Researcher: The target is an arrestin-like N-terminal domain-containing protein from unclassified Planctomycetota.

Target sequence: MAKLGIELNGNKTVFAPGEPVEGRIEWHLDANPTALELSLLWYTSGKGTRDVGLCGTHRVEHPGSFGSDNFRFTLPPGPYSFSGRLISLIWTLELTSTPGDETVRQEIVLSPTGKEITLPAISPMPSGQDEPS

Starting nanobody: EVQLQESGGGLVQAGGSLRLSCAASGSIAGFLRVGWYRQAPGKQREVVAVIRLSGSTSYVDSVKGRFTISRDNAKNTVYLQMNSLKPEDTAVYYCNVRYVGEPERKEWGKGTLVTVSS

Folding the sequences together gives this model.
């Protein structure tokens, strides 16, 4: 069966600014694609217009029906990932084949410390601020 | 949600040219990819050309060198310039978008008929 894969080195999914995002793409397809393209990008999800920022691309021309290839991206200073009730900013790797419709994605986190953060839920009154959740 | 409207189809003699347009109801700047597909009677829908967020393009071999996909983000429109048309290019042509972050979400236009007479 047709399959695309993204493997991050060390299964690392949380990064600080300037850190390399390294890994390998793999493919096992029914036919020879013209190209594979891996994009590192961020987007907003939730209310309003979806904003998108393209950080970089890694393209394999005439890759054959199966194979693998290494990639490396350098993350910019921002924007940082966050998860809010109304809007989230999500970093992702998205791998597509052409002319086929195959695609796979791998979310990552860009944070100031290289550790995952979760934004608190929006609260109109801070009546429970001293209780951790 | 984006609505897509194709235009520019019609009847043309072999060797002729047409320019298809795919007008979107909203911004196209953030689409992961936009593609032109076609479906001839009794056949499965097939990809013709793709333009990606990066600006890179890909074409099925049967149209390479004859067709050109392009985009105008200011007009929220994607084009397919079709030159040196052949009778085997006869089909209903559709545009399709793939959204960043939502690989299962696809939006299709209603299609525009291209008929190439010999």

Modeller: Every structure and outcome here is computed, and none rests on a binding measurement.

Researcher: Numbering sequentially along each chain, what does S58D in the binder's CDR2 do?

Modeller: The modelled interface improves greatly, and this candidate becomes the incumbent, the design to build on and compare against. Serine hydrogen-bonds to target R59, whereas aspartate forms a salt bridge with it and rests against target T98. The charge pairing probably outweighs having target E61, another acid, nearby.

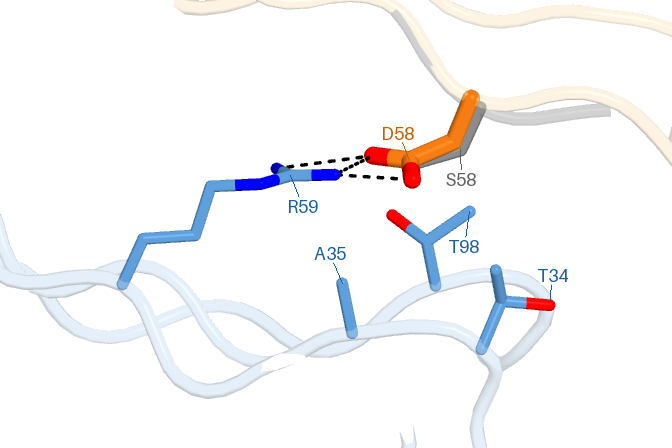
S58D beside target T34, A35, R59 and T98, with the old side chain gray, the new one orange and target residues blue. Here and below, any dashes link polar atoms that lie close in one sampled model; some don't hold up in repeat predictions, and the text doesn't count them.

Researcher: What about R33H in CDR1 with Y99E in CDR3?

Modeller: The rank hardly moves, so the incumbent stays. Histidine gives up arginine's salt bridge to target D101 and its hydrogen bonds to the backbone of target S97 and G100. Binder position 99 remains peripheral. A new hydrogen bond from binder R52 to target T96 may offset some of the loss.

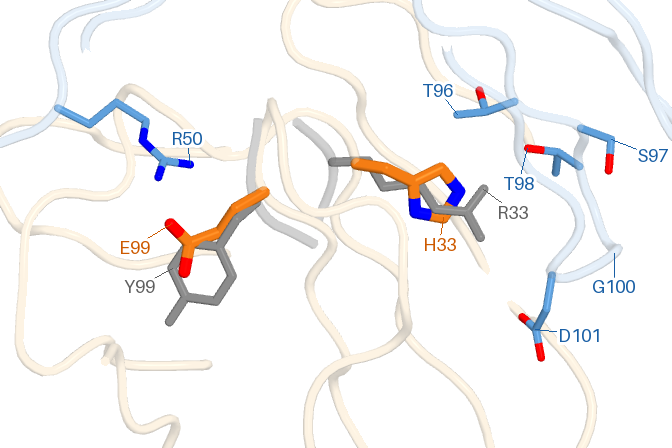
R33H and Y99E with target R50, S97, G100 and D101.

Researcher: And S54P in CDR2 with G101L in CDR3?

Modeller: That candidate ranks far lower. In the incumbent, binder S54 hydrogen-bonds to target E37, and the backbone of binder G101 to target E94. The altered nanobody cannot be placed reliably, so there are no new contacts to explain the drop.

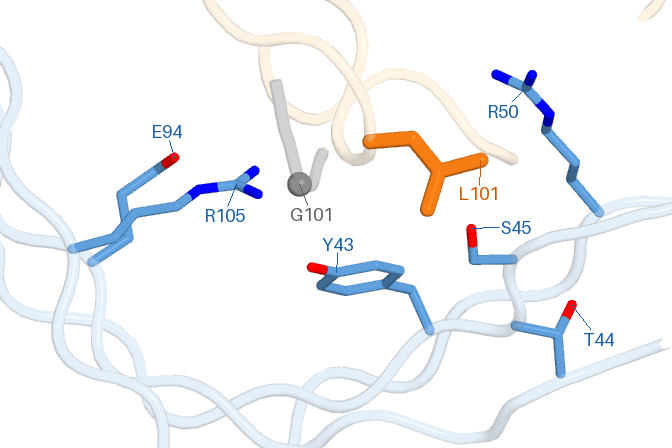
G101L with target Y43, R50, E94 and R105.

Researcher: How does L32E in CDR1 fare alongside Y99E?

Modeller: Predicted binding is essentially unchanged, and neither is kept. Binder L32 only grazes target L41, E94 and T96, and glutamate there puts a negative charge near E94. Binder E99 stays marginal. New hydrogen bonds from CDR3 to target T103 and R105 may balance the repulsion and some lost CDR3 packing.

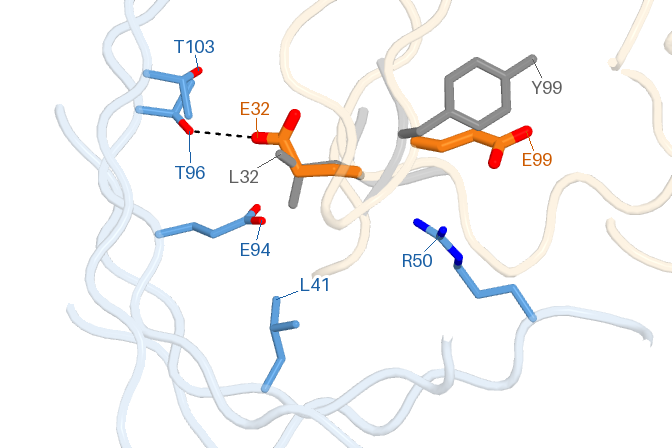
L32E and Y99E with target L41, R50, E94 and T96.

Researcher: What happens with S54L and Y99T?

Modeller: The modelled interface deteriorates sharply. The new leucine leans on target L54 but cannot supply serine's hydrogen bond to target E37, while the threonine merely brushes target R105. Binder L53 and P103 also lose packing. The missing hydroxyl at 54 is a plausible cause, though this pair cannot isolate it.

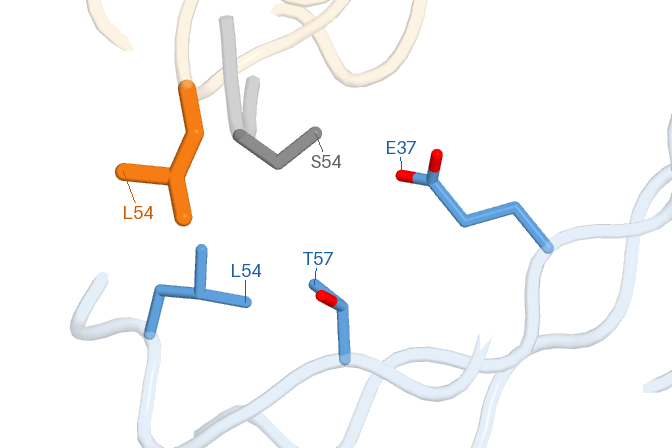
S54L with target E37, L54 and T57.

Researcher: Suppose L32N is combined with L53W in CDR2.

Modeller: Together they are predicted to impair binding severely. Asparagine gains a hydrogen bond to target E94, and tryptophan lies against target V52 and L54, as leucine does. These contacts do not account for the fall, though the bulky ring may fit that hydrophobic patch less well.

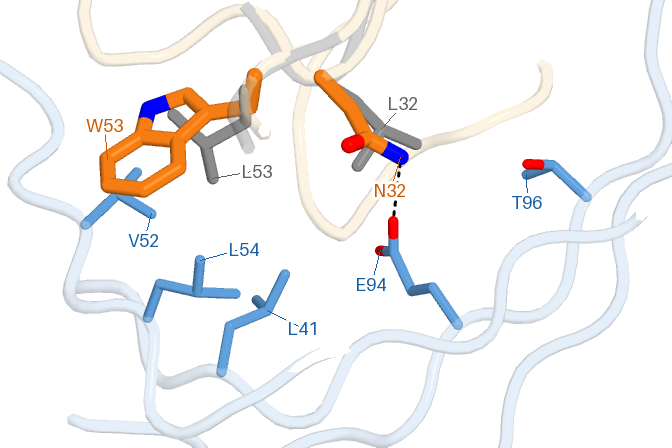
L53W and L32N with target V52, L54 and E94.

Researcher: What does S54N do alone?

Modeller: It ranks lower. Asparagine touches and hydrogen-bonds to target T57, leaving target E37. Binder R52 gains a salt bridge to E37 without rescuing the candidate. Being polar is apparently not enough here, and serine's short reach may be what suits E37.

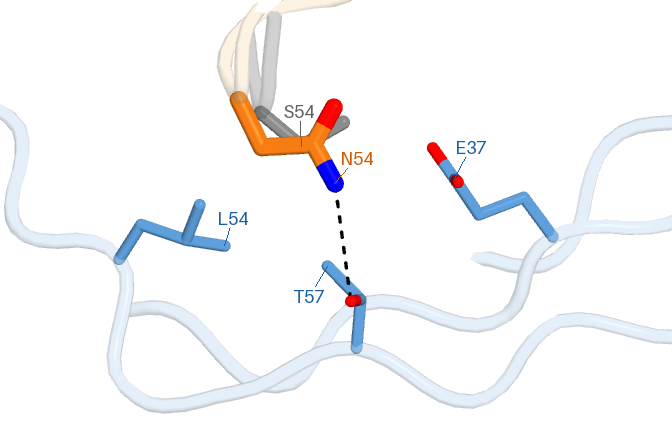
S54N with target E37, L54 and T57.

Researcher: And S54M?

Modeller: This replacement ranks far below the incumbent. Methionine trades the hydrogen bond to target E37 for nonpolar contact with target L54. With no other edit involved, this suggests that extra hydrophobic packing is a poor substitute for a small hydroxyl beside the carboxylate. Serine stays.

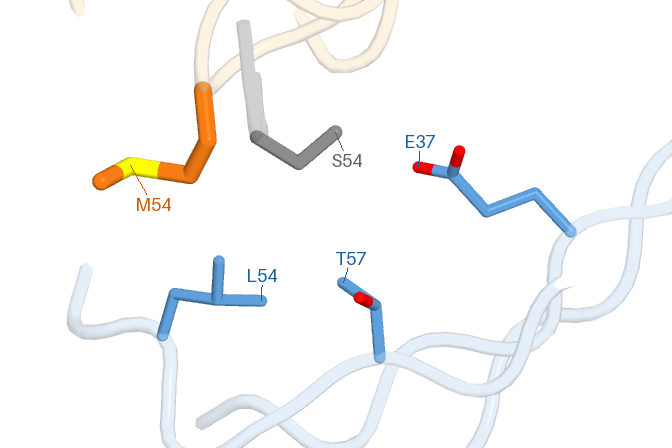
S54M with target E37, L54 and T57.

Researcher: How about L53Y with Y99I?

Modeller: The modelled interface deteriorates. Tyrosine keeps the contact with target V52 and L54 and adds a hydrogen bond to the V52 backbone, while isoleucine finds no lasting partner. Elsewhere, binder R33 loses its bonds to the target backbone, and binder R98 comes near the similarly charged target R105. Those costs may exceed the local gain.

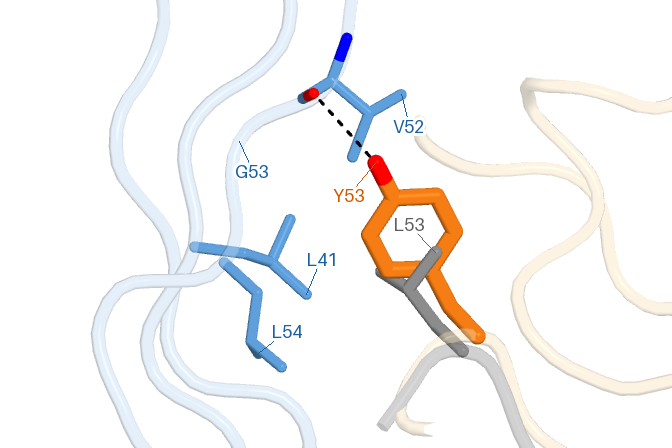
L53Y with target L41, V52, G53 and L54.

Researcher: What comes of G30V in CDR1 with D58N?

Modeller: The pair is predicted to impair binding. Valine adds packing against target R50 and V52. Asparagine hydrogen-bonds to target T34 and R59 but, being neutral, loses the salt bridge. Since it is so close to aspartate in shape, the missing charge is a likely explanation, although valine could contribute.

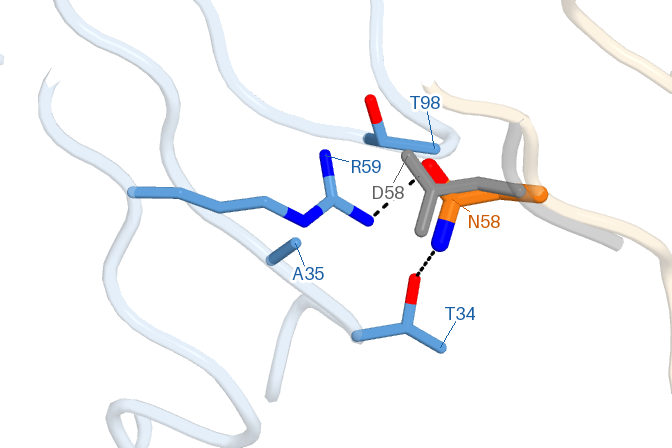
D58N with target T34, A35, R59 and T98.

Researcher: And G30Y with R52L in CDR2?

Modeller: This candidate ranks higher and becomes the incumbent, carrying both replacements along with S58D. Glycine only skims target V52, whereas tyrosine settles against R50 in a target loop. Leucine loses arginine's hydrogen bond to target T98, but packs against E37 and T98 and removes a positive charge beside target R59. Binder D58 also gains a hydrogen bond to T98. Added packing and reduced repulsion may both help, and their shares cannot be separated.

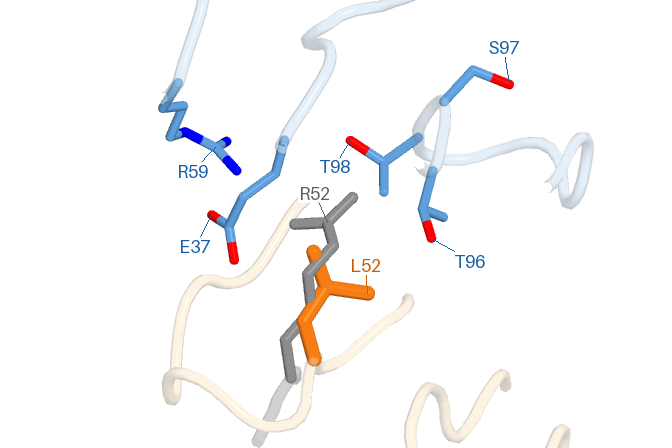
R52L with target E37, R59, T96 and T98.

Researcher: What about T57N in CDR2 with E102D in CDR3?

Modeller: It ranks about level with the new incumbent and is not adopted. Either residue at binder position 57 makes only glancing contact with target R59. The shorter aspartate loses the salt bridge from binder E102 to target R50, which suggests that this bridge contributes little.

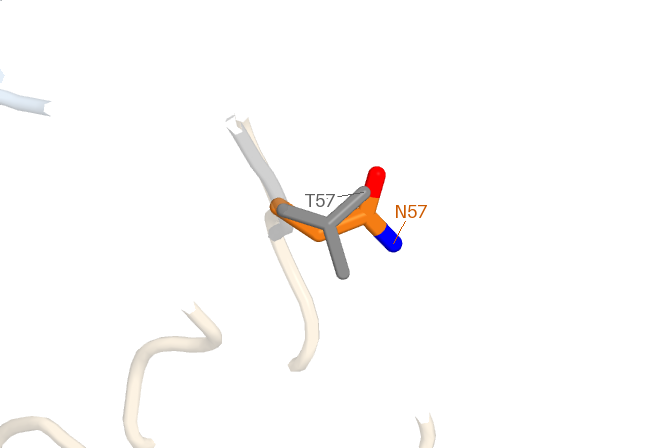
A close-up of the binder replacement T57N.

Researcher: How do R33G and D58P fare?

Modeller: They rank lower. Glycine loses arginine's contact with target D101 and its hydrogen bonds to the backbone of target P99 and G100. Proline still sits against target T98 and P99, but has neither the salt bridge to R59 nor the hydrogen bond to T98. Binder V50 and L52 lose packing too, so the hold around this target loop seems to loosen.

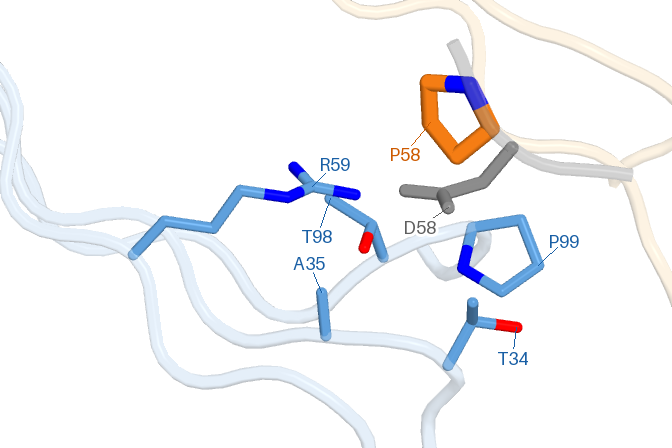
D58P with target T34, R59, T98 and P99.

Researcher: What if V50M in CDR2 accompanies D58T?

Modeller: The modelled interface deteriorates. Methionine covers target T98 and P99 as valine does. Threonine preserves aspartate's packing and its hydrogen bond to target T98, lacking only the salt bridge to target R59. That again points to the charge, though methionine's size may also matter.

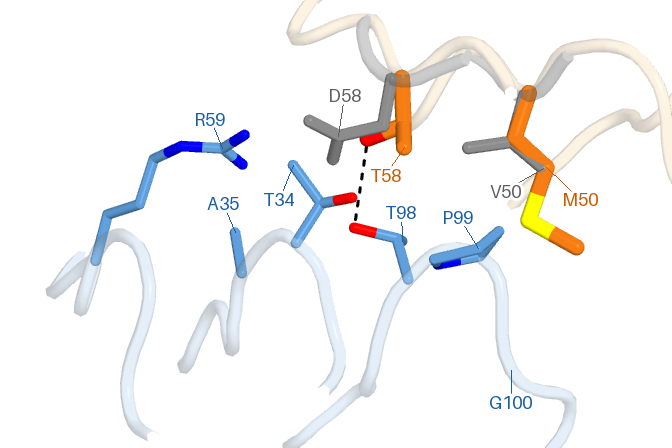
D58T and V50M with target T34, R59, T98 and P99.

Researcher: And R98H with G101D, both in CDR3?

Modeller: There is no appreciable change in rank, and the incumbent remains. Histidine touches target D101 without arginine's salt bridge or hydrogen bond. The binder's new aspartate pairs with target R50 and lies against target Y43, while its backbone hydrogen bond moves from target E94 to R105. Gains and losses may cancel.

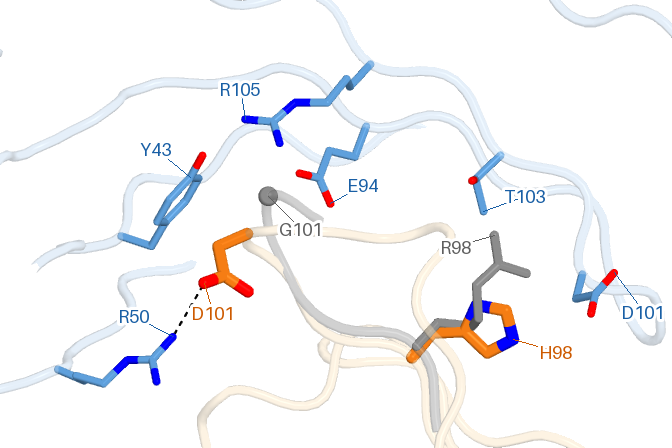
G101D and R98H with target Y43, R50, E94, D101 and R105.

Researcher: What is the effect of L53K with G101S?

Modeller: These replacements are predicted to impair binding. Lysine still reaches target V52 and L54, but a charged side chain probably suits them less well than leucine. Serine contacts target Y43 and loses glycine's backbone hydrogen bond to target E94. Either could be responsible.

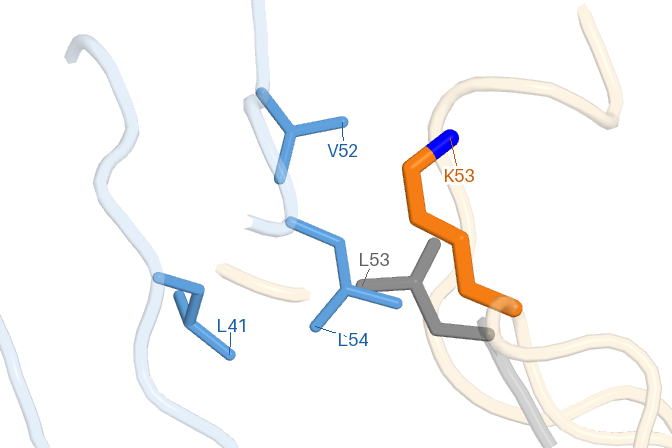
L53K with target L41, V52 and L54.

Researcher: Which design is best overall?

Modeller: The incumbent with G30Y, R52L and S58D. It ranks far higher than the start, and its interface is predicted with confidence.

Its sequence: EVQLQESGGGLVQAGGSLRLSCAASGSIAYFLRVGWYRQAPGKQREVVAVILLSGSTDYVDSVKGRFTISRDNAKNTVYLQMNSLKPEDTAVYYCNVRYVGEPERKEWGKGTLVTVSS

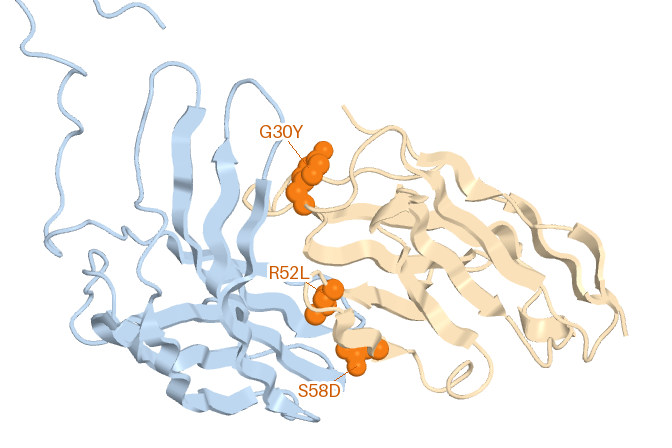
The whole final complex, with the target pale blue, the binder pale orange and the side chains from G30Y, R52L and S58D as orange spheres.

Researcher: So what does this target want from a binder?

Modeller: The predictions most clearly favor two CDR2 features, each supported by single replacements: aspartate at 58 to pair with target R59, and serine at 54 to hydrogen-bond with target E37. Around them, the favored design has aliphatic side chains, with binder V50 and L52 against target T98 and binder L53 on target V52 and L54. Leucine at 52 is favored jointly with tyrosine at 30, which meets target R50.

In CDR3, binder V100 covers target L41, Y43 and V52, and binder K106 pairs with target D101, though neither is tested. The salt bridges of binder R33, R98 and E102 look more negotiable, since each disappears in a paired replacement with little effect.

The predictions argue against larger side chains at binder position 54. With less certainty, because the evidence comes from pairs, they also disfavor proline there, removing the charge at 58, aromatic or positive residues at 53, and leucine or serine at 101.